Mutating a minibinder against the bacterial toxin RelG

Target, RelG: MAEYRLRIKPSATKEIDAIGSKRDRRRIIARIAALSEEPCPLGSEKLAGSESRYRVRQGNYRVVYAVDDAARVVEVVKVGHRREVYRKGT

Starting minibinder: MSFLELFILLISKLPKEEAKNLTENFFEKPSIKAQIKFLKRRKKKYAKKVKDKKEFEKLYKELMKELEKEQ

Backbone model:
């Protein structure tokens, strides 16, 4: 069993910092940290159009990440509120 | 690296339950000073729980440096 190295895009760290609810931010942080042991947990979704991108949910938030199985790296690329993903031209 | 990225990397080296416990306790602290004190008191406990102690201590050192900037 091999652990994955976790990396977080600077833009994603800013998105995490922008979460207004301290409880939600804490839960997102824990969810992301867990990806190093299990990058495809129950409830993860592989995203169409990208060979290595996945999404997990944590409450009203979604975490998008890329998995490089050969290098054993998980990179978090986006963290967004469910409502913001469906924003109408904002 | 930002404080947040360092924090997430640090807790990713811990077993899941310890990571959850550290995160909850850390963010419950009322001030940055209290957060620093908490991490200093718990460093040895968490260092014992990781596979790569040297990597953990490097991350811890960098995290404390970033956190102390905010003090």

Every structure and every effect on binding described here came from computation, and none was measured in an experiment.

The first variant, E5K+I8V+F27G, made the modelled interaction much weaker. In the starting design, binder E5 lay against target I8, binder I8 nestled among target I8, I29 and A33, and binder F27 reached target I29 from helix 2. The variant could not be placed reliably on RelG. Lost hydrophobic bulk and a reversed charge were both plausible causes, but they could not be separated. The starting design remained the incumbent.

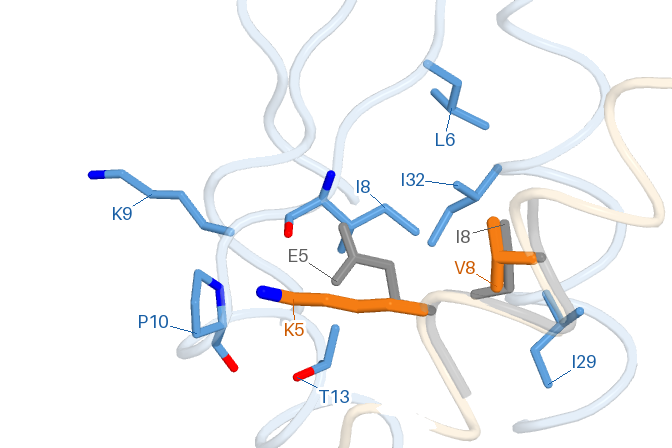
Binder I8V and E5K laid onto the earlier pose near target I8, I29 and I32, with old side chains gray, new ones orange and target residues blue. Throughout, dashed lines are the polar contacts of just the one model drawn; the text counts only contacts that most of the models share.

With L6A+E24N+K29Q, predicted affinity rose, and this variant became the incumbent. Binder positions 6 and 29 had no consistent contact with RelG before or after. Binder E24 had rested against target R26, which the shorter, neutral asparagine only grazed. These contacts did not explain the gain.

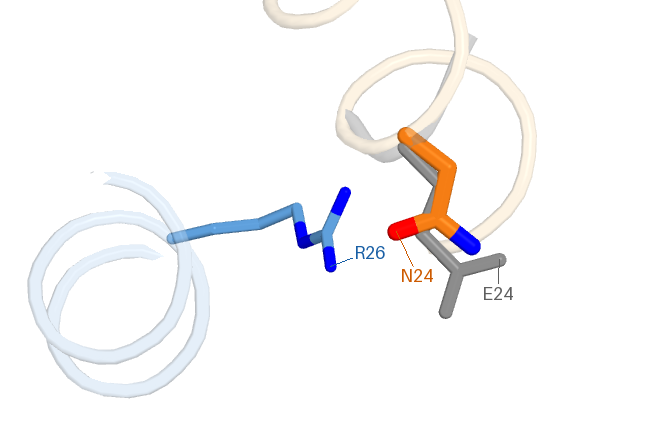
Binder E24N beside target R26.

L9Y+I11H was predicted to be very damaging. On the incumbent's helix 1, L9 met target L6 on a strand and I11 met target A33 on a helix. With the mutations, no dependable binding mode emerged. Bulky rings bearing polar groups may have suited these aliphatic contacts poorly, though either mutation could have been responsible.

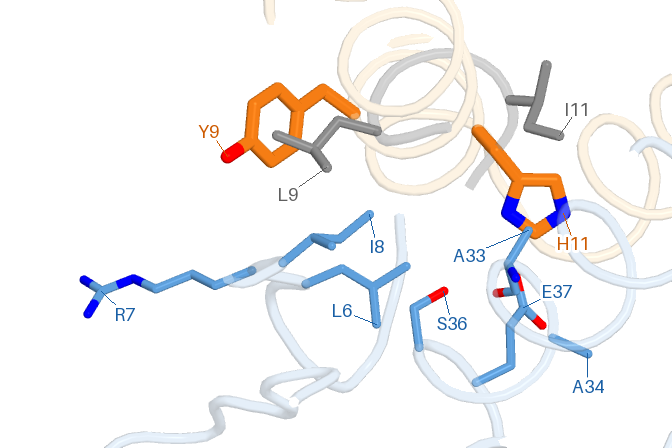
Binder I11H and L9Y, with target L6, A33 and S36.

L4R alone left the design far less likely to bind, by the model. Binder L4, near the start of helix 1, had sat against target I16 and I29, whereas the arginine variant had no convincing placement. The likely reason was that a charged group is costly to bury against isoleucines, which offer nothing to replace the water it gives up.

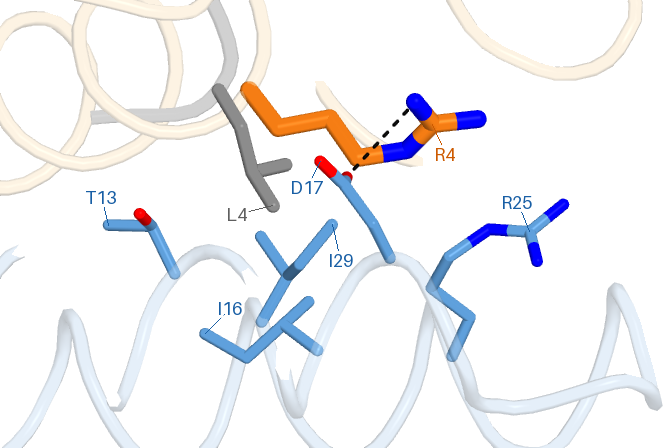
Binder L4R near target I16, D17 and I29.

Predicted affinity fell with E5D. The binder's glutamate had leaned on target I8 and hydrogen-bonded to its backbone. Aspartate instead touched and hydrogen-bonded to target T13. Since the charge was unchanged, reach probably mattered: a side chain shorter by one methylene seemed unable to get to the target strand, and its new partner apparently did not compensate.

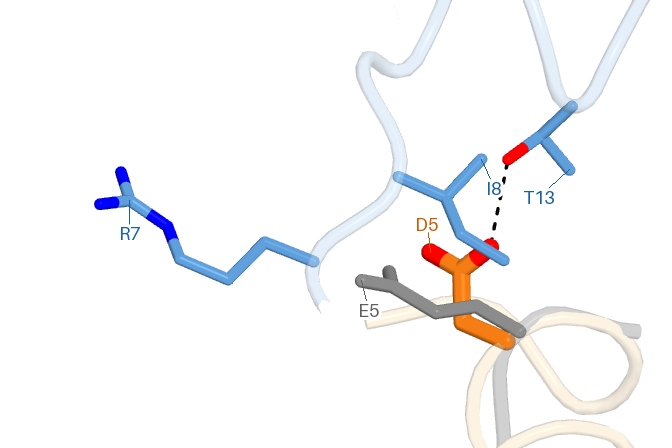
Binder E5D alongside target R7, I8 and T13.

I8R weakened the modelled interaction sharply. In the incumbent, binder I8 occupied a hydrophobic patch formed by target I8, I29, I32 and A33, where a strand runs beside a helix. With arginine there, the model could not settle on a complex. A long, charged side chain presumably fitted neither the shape nor the chemistry of that patch.

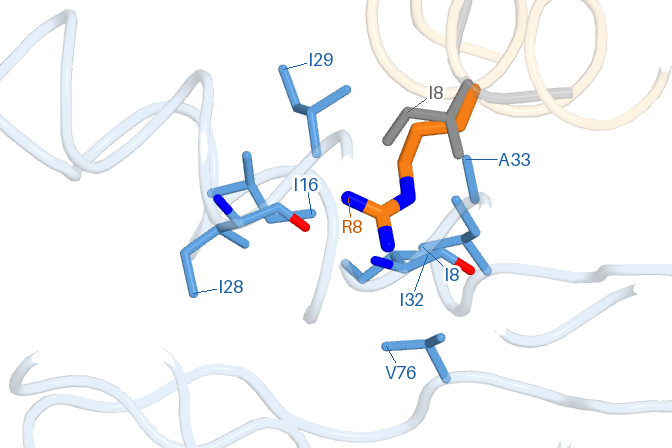
Binder I8R overlaid on the earlier pose, among target I8, I29, I32 and A33.

For S2N+L4R, the prediction was a large fall in affinity. Binder S2, in a loop, had only brushed target T13, while binder L4 covered target I16 and I29. The variant's position on RelG was uncertain. L4R had already done comparable harm alone, so it probably sufficed here, and S2N provided no rescue.

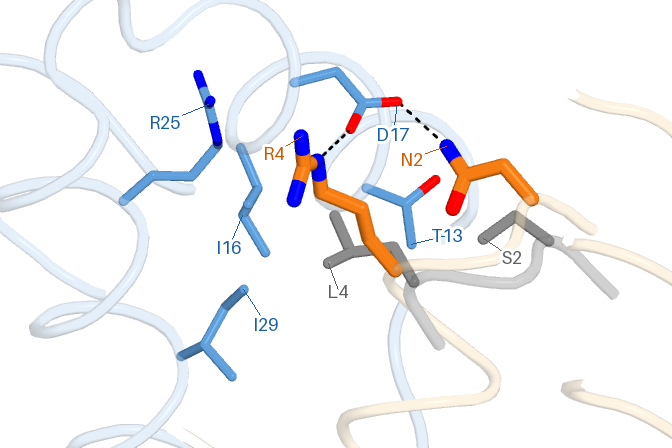
Binder L4R and S2N near target T13, I16 and I29.

By the model, L4Y+I11W+T23E was much less likely to bind. The original binder residues had touched target I16 and I29 (L4), target A33 (I11) and target R26 (T23). A glutamate near that arginine might look attractive, but no trustworthy complex formed in which to judge it. The larger aromatic side chains may have crowded helix 1 off the surface, although no mutation was isolated.

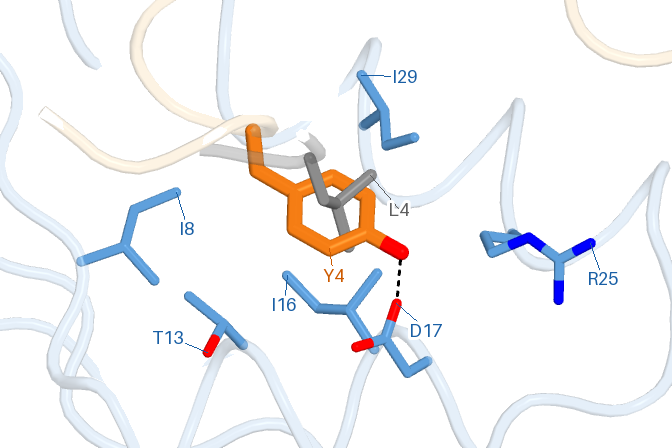
Binder L4Y, with target T13, I16 and I29.

L4E came out as severely damaging in the prediction. The binder leucine's contacts with target I16 and I29 gave way to an unresolved binding mode. Both charges had now fared badly at this position, suggesting that the trouble lay in losing a well-fitted nonpolar side chain, whatever the sign of the charge.

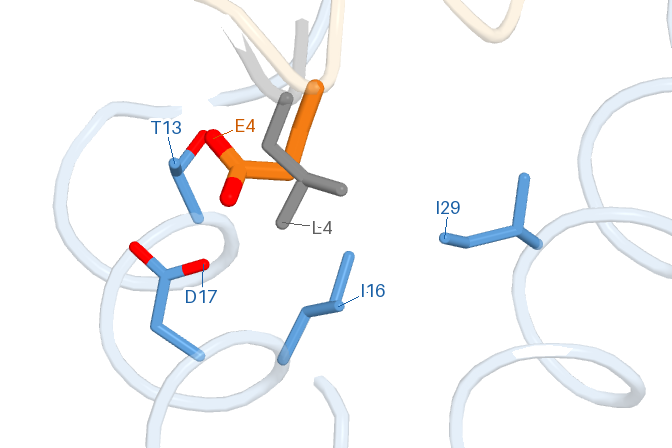
Binder L4E next to target I16, D17 and I29.

The modelled interaction became far weaker with L4I+S12M+N24D. In the incumbent, L4 lay on target I16 and I29, S12 sat against target A33, and N24 skimmed target R26. The variant could not be positioned with any certainty. Isoleucine is hydrophobic but branches closer to the backbone than leucine, methionine needs more room than serine, and aspartate adds a charge. Any of these could have contributed.

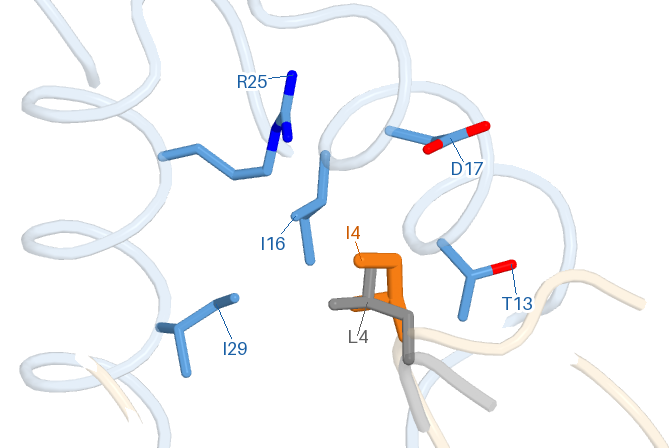
Binder L4I beside target T13, I16 and I29.

L4H+E5Y+I8Q sent predicted affinity steeply down. It replaced the binder's hydrophobic L4 and I8, which shared target I29, with more polar residues, and removed the glutamate that bonded to the backbone of target I8. No reliable complex resulted, in keeping with the sensitivity each position had shown when mutated alone.

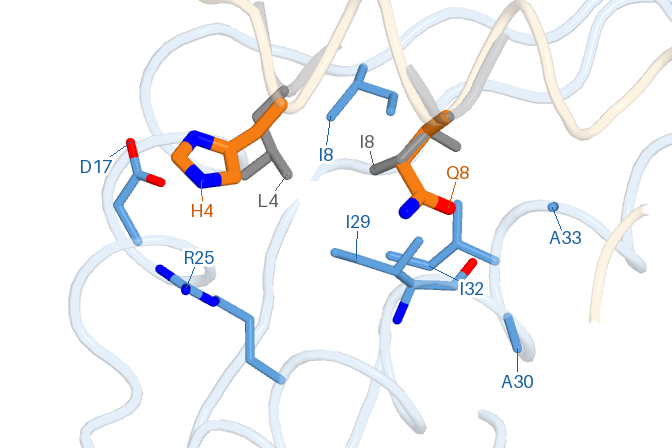
Binder I8Q and L4H superimposed on the earlier pose, with target I8, I29, I32 and A33.

L9I+E18Q made the modelled interaction much stronger and was carried forward as the incumbent. Binder I9 touched target L6, just as the leucine had, and binder position 18 on helix 2 made no lasting target contact in either form. Isoleucine may have fitted the strand better, or removing a negative charge may have helped indirectly. The unchanged contacts left the cause open.

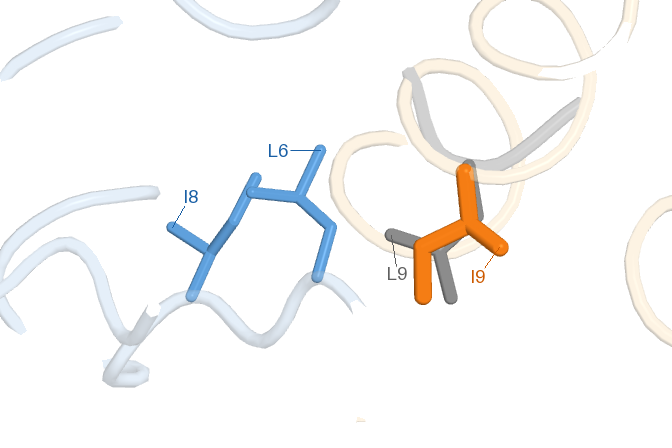
Binder L9I near target L6 and I8.

E28D was predicted to be advantageous, and it too was kept. Binder E28, on helix 2, had lacked a regular partner on RelG, whereas D28 formed a salt bridge with target R26. A backbone hydrogen bond also appeared between binder F27 and that arginine. The shorter side chain probably held its carboxylate in a better place. Binder E55 came close to the like-charged target E3, but any repulsion was apparently outweighed.

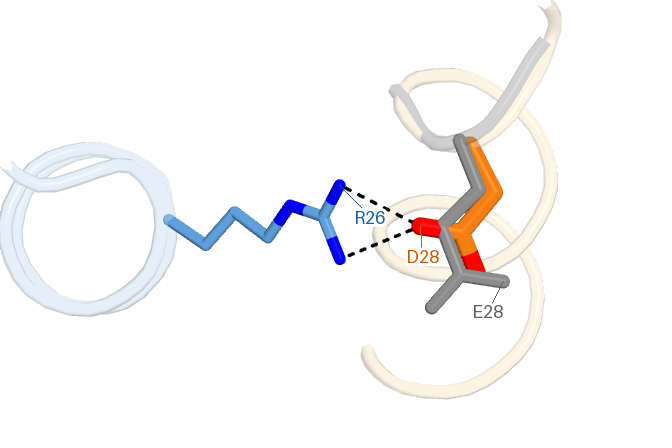
Binder E28D with target R26.

Against this new incumbent, I9L+L63A lowered predicted affinity. Binder position 9 still touched target L6, and binder position 63 on helix 4 had no persistent target contact either way. Elsewhere, a salt bridge between binder E5 and target R7 was lost, as was the close approach of binder E55 to target E3. The result fitted a preference for isoleucine at position 9, but L63A might also have loosened the binder's own fold.

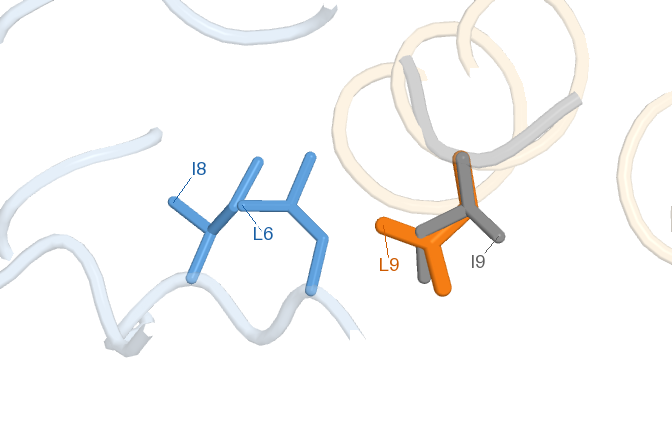
Binder I9L near target L6 and I8.

With L4A+F7I+F27I, the model judged binding far less likely. Binder A4 kept the contact with target T13 but no longer reached target I16 or I29. Binder I7 lost the phenylalanine's contact with target I29, although binder I27 still touched that residue. The binder shifted on RelG, and target E3 lost both its salt bridge to binder K13 and its proximity to binder E55. Together, the smaller side chains probably left the surface around target I29 poorly covered.

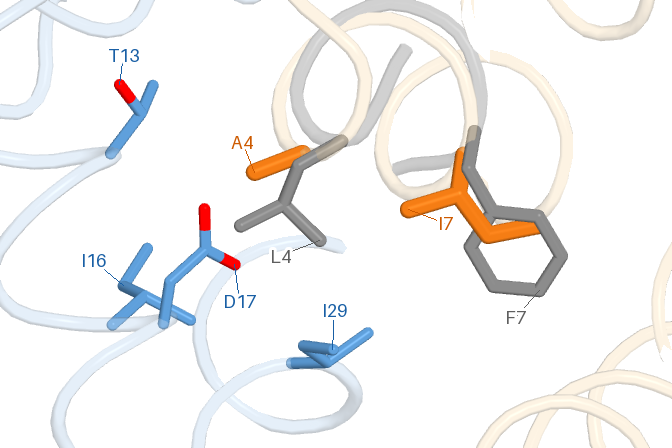
Binder L4A and F7I, with target T13, I16 and I29.

E5D+I8L caused a large drop in computed affinity. The incumbent's E5 had engaged target R7 and the backbone of target I8, while its I8 filled the patch of target I8, I29, I32 and A33. Although both mutations looked conservative, the variant had no well-defined placement. E5D alone had done less harm in an earlier incumbent, hinting that leucine's different shape added to the loss.

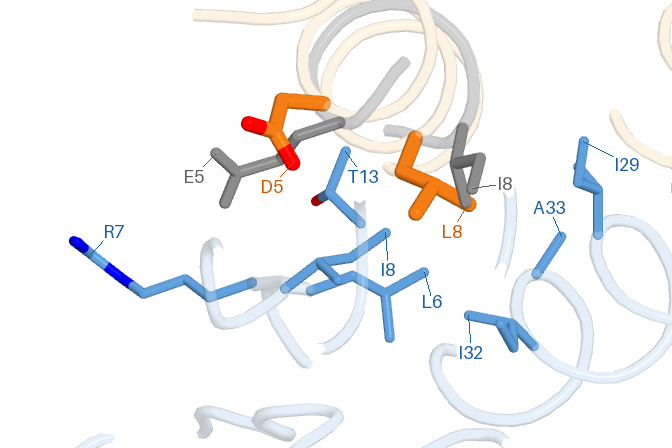
Binder I8L and E5D among target R7, I8, I29 and I32.

The best design overall was the incumbent produced by E28D, carrying L6A+L9I+E18Q+E24N+E28D+K29Q. Its interface was modelled with confidence, and its predicted interaction was far stronger than that of the starting design.

Final minibinder: MSFLEAFIILISKLPKEQAKNLTNNFFDQPSIKAQIKFLKRRKKKYAKKVKDKKEFEKLYKELMKELEKEQ

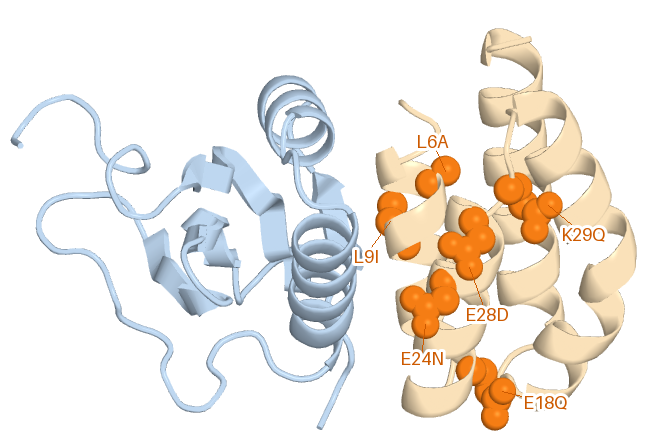
The whole final complex, with RelG pale blue, the binder pale orange and side chains that differ from the start as orange spheres.

Taken together, the predictions favored a binder whose helix 1 laid closely fitting nonpolar side chains over target I8, I16, I29, I32 and A33. Leucine at binder position 4 and isoleucine at position 8 had the clearest support. The model also favored designs with binder F7 and F27 over target I29, binder I11 and a small S12 against target A33, and binder I9 against target L6, though those positions were only changed in combinations.

Around that hydrophobic center, the predictions favored acidic side chains of particular lengths: glutamate at binder position 5 to reach target R7 and the backbone of target I8, and aspartate at binder position 28 to pair with target R26. The things to avoid in the binder, by the model, were charge at position 4, arginine at position 8, a shortened acid at position 5, and combinations that shrank, enlarged or added polarity to its hydrophobic face.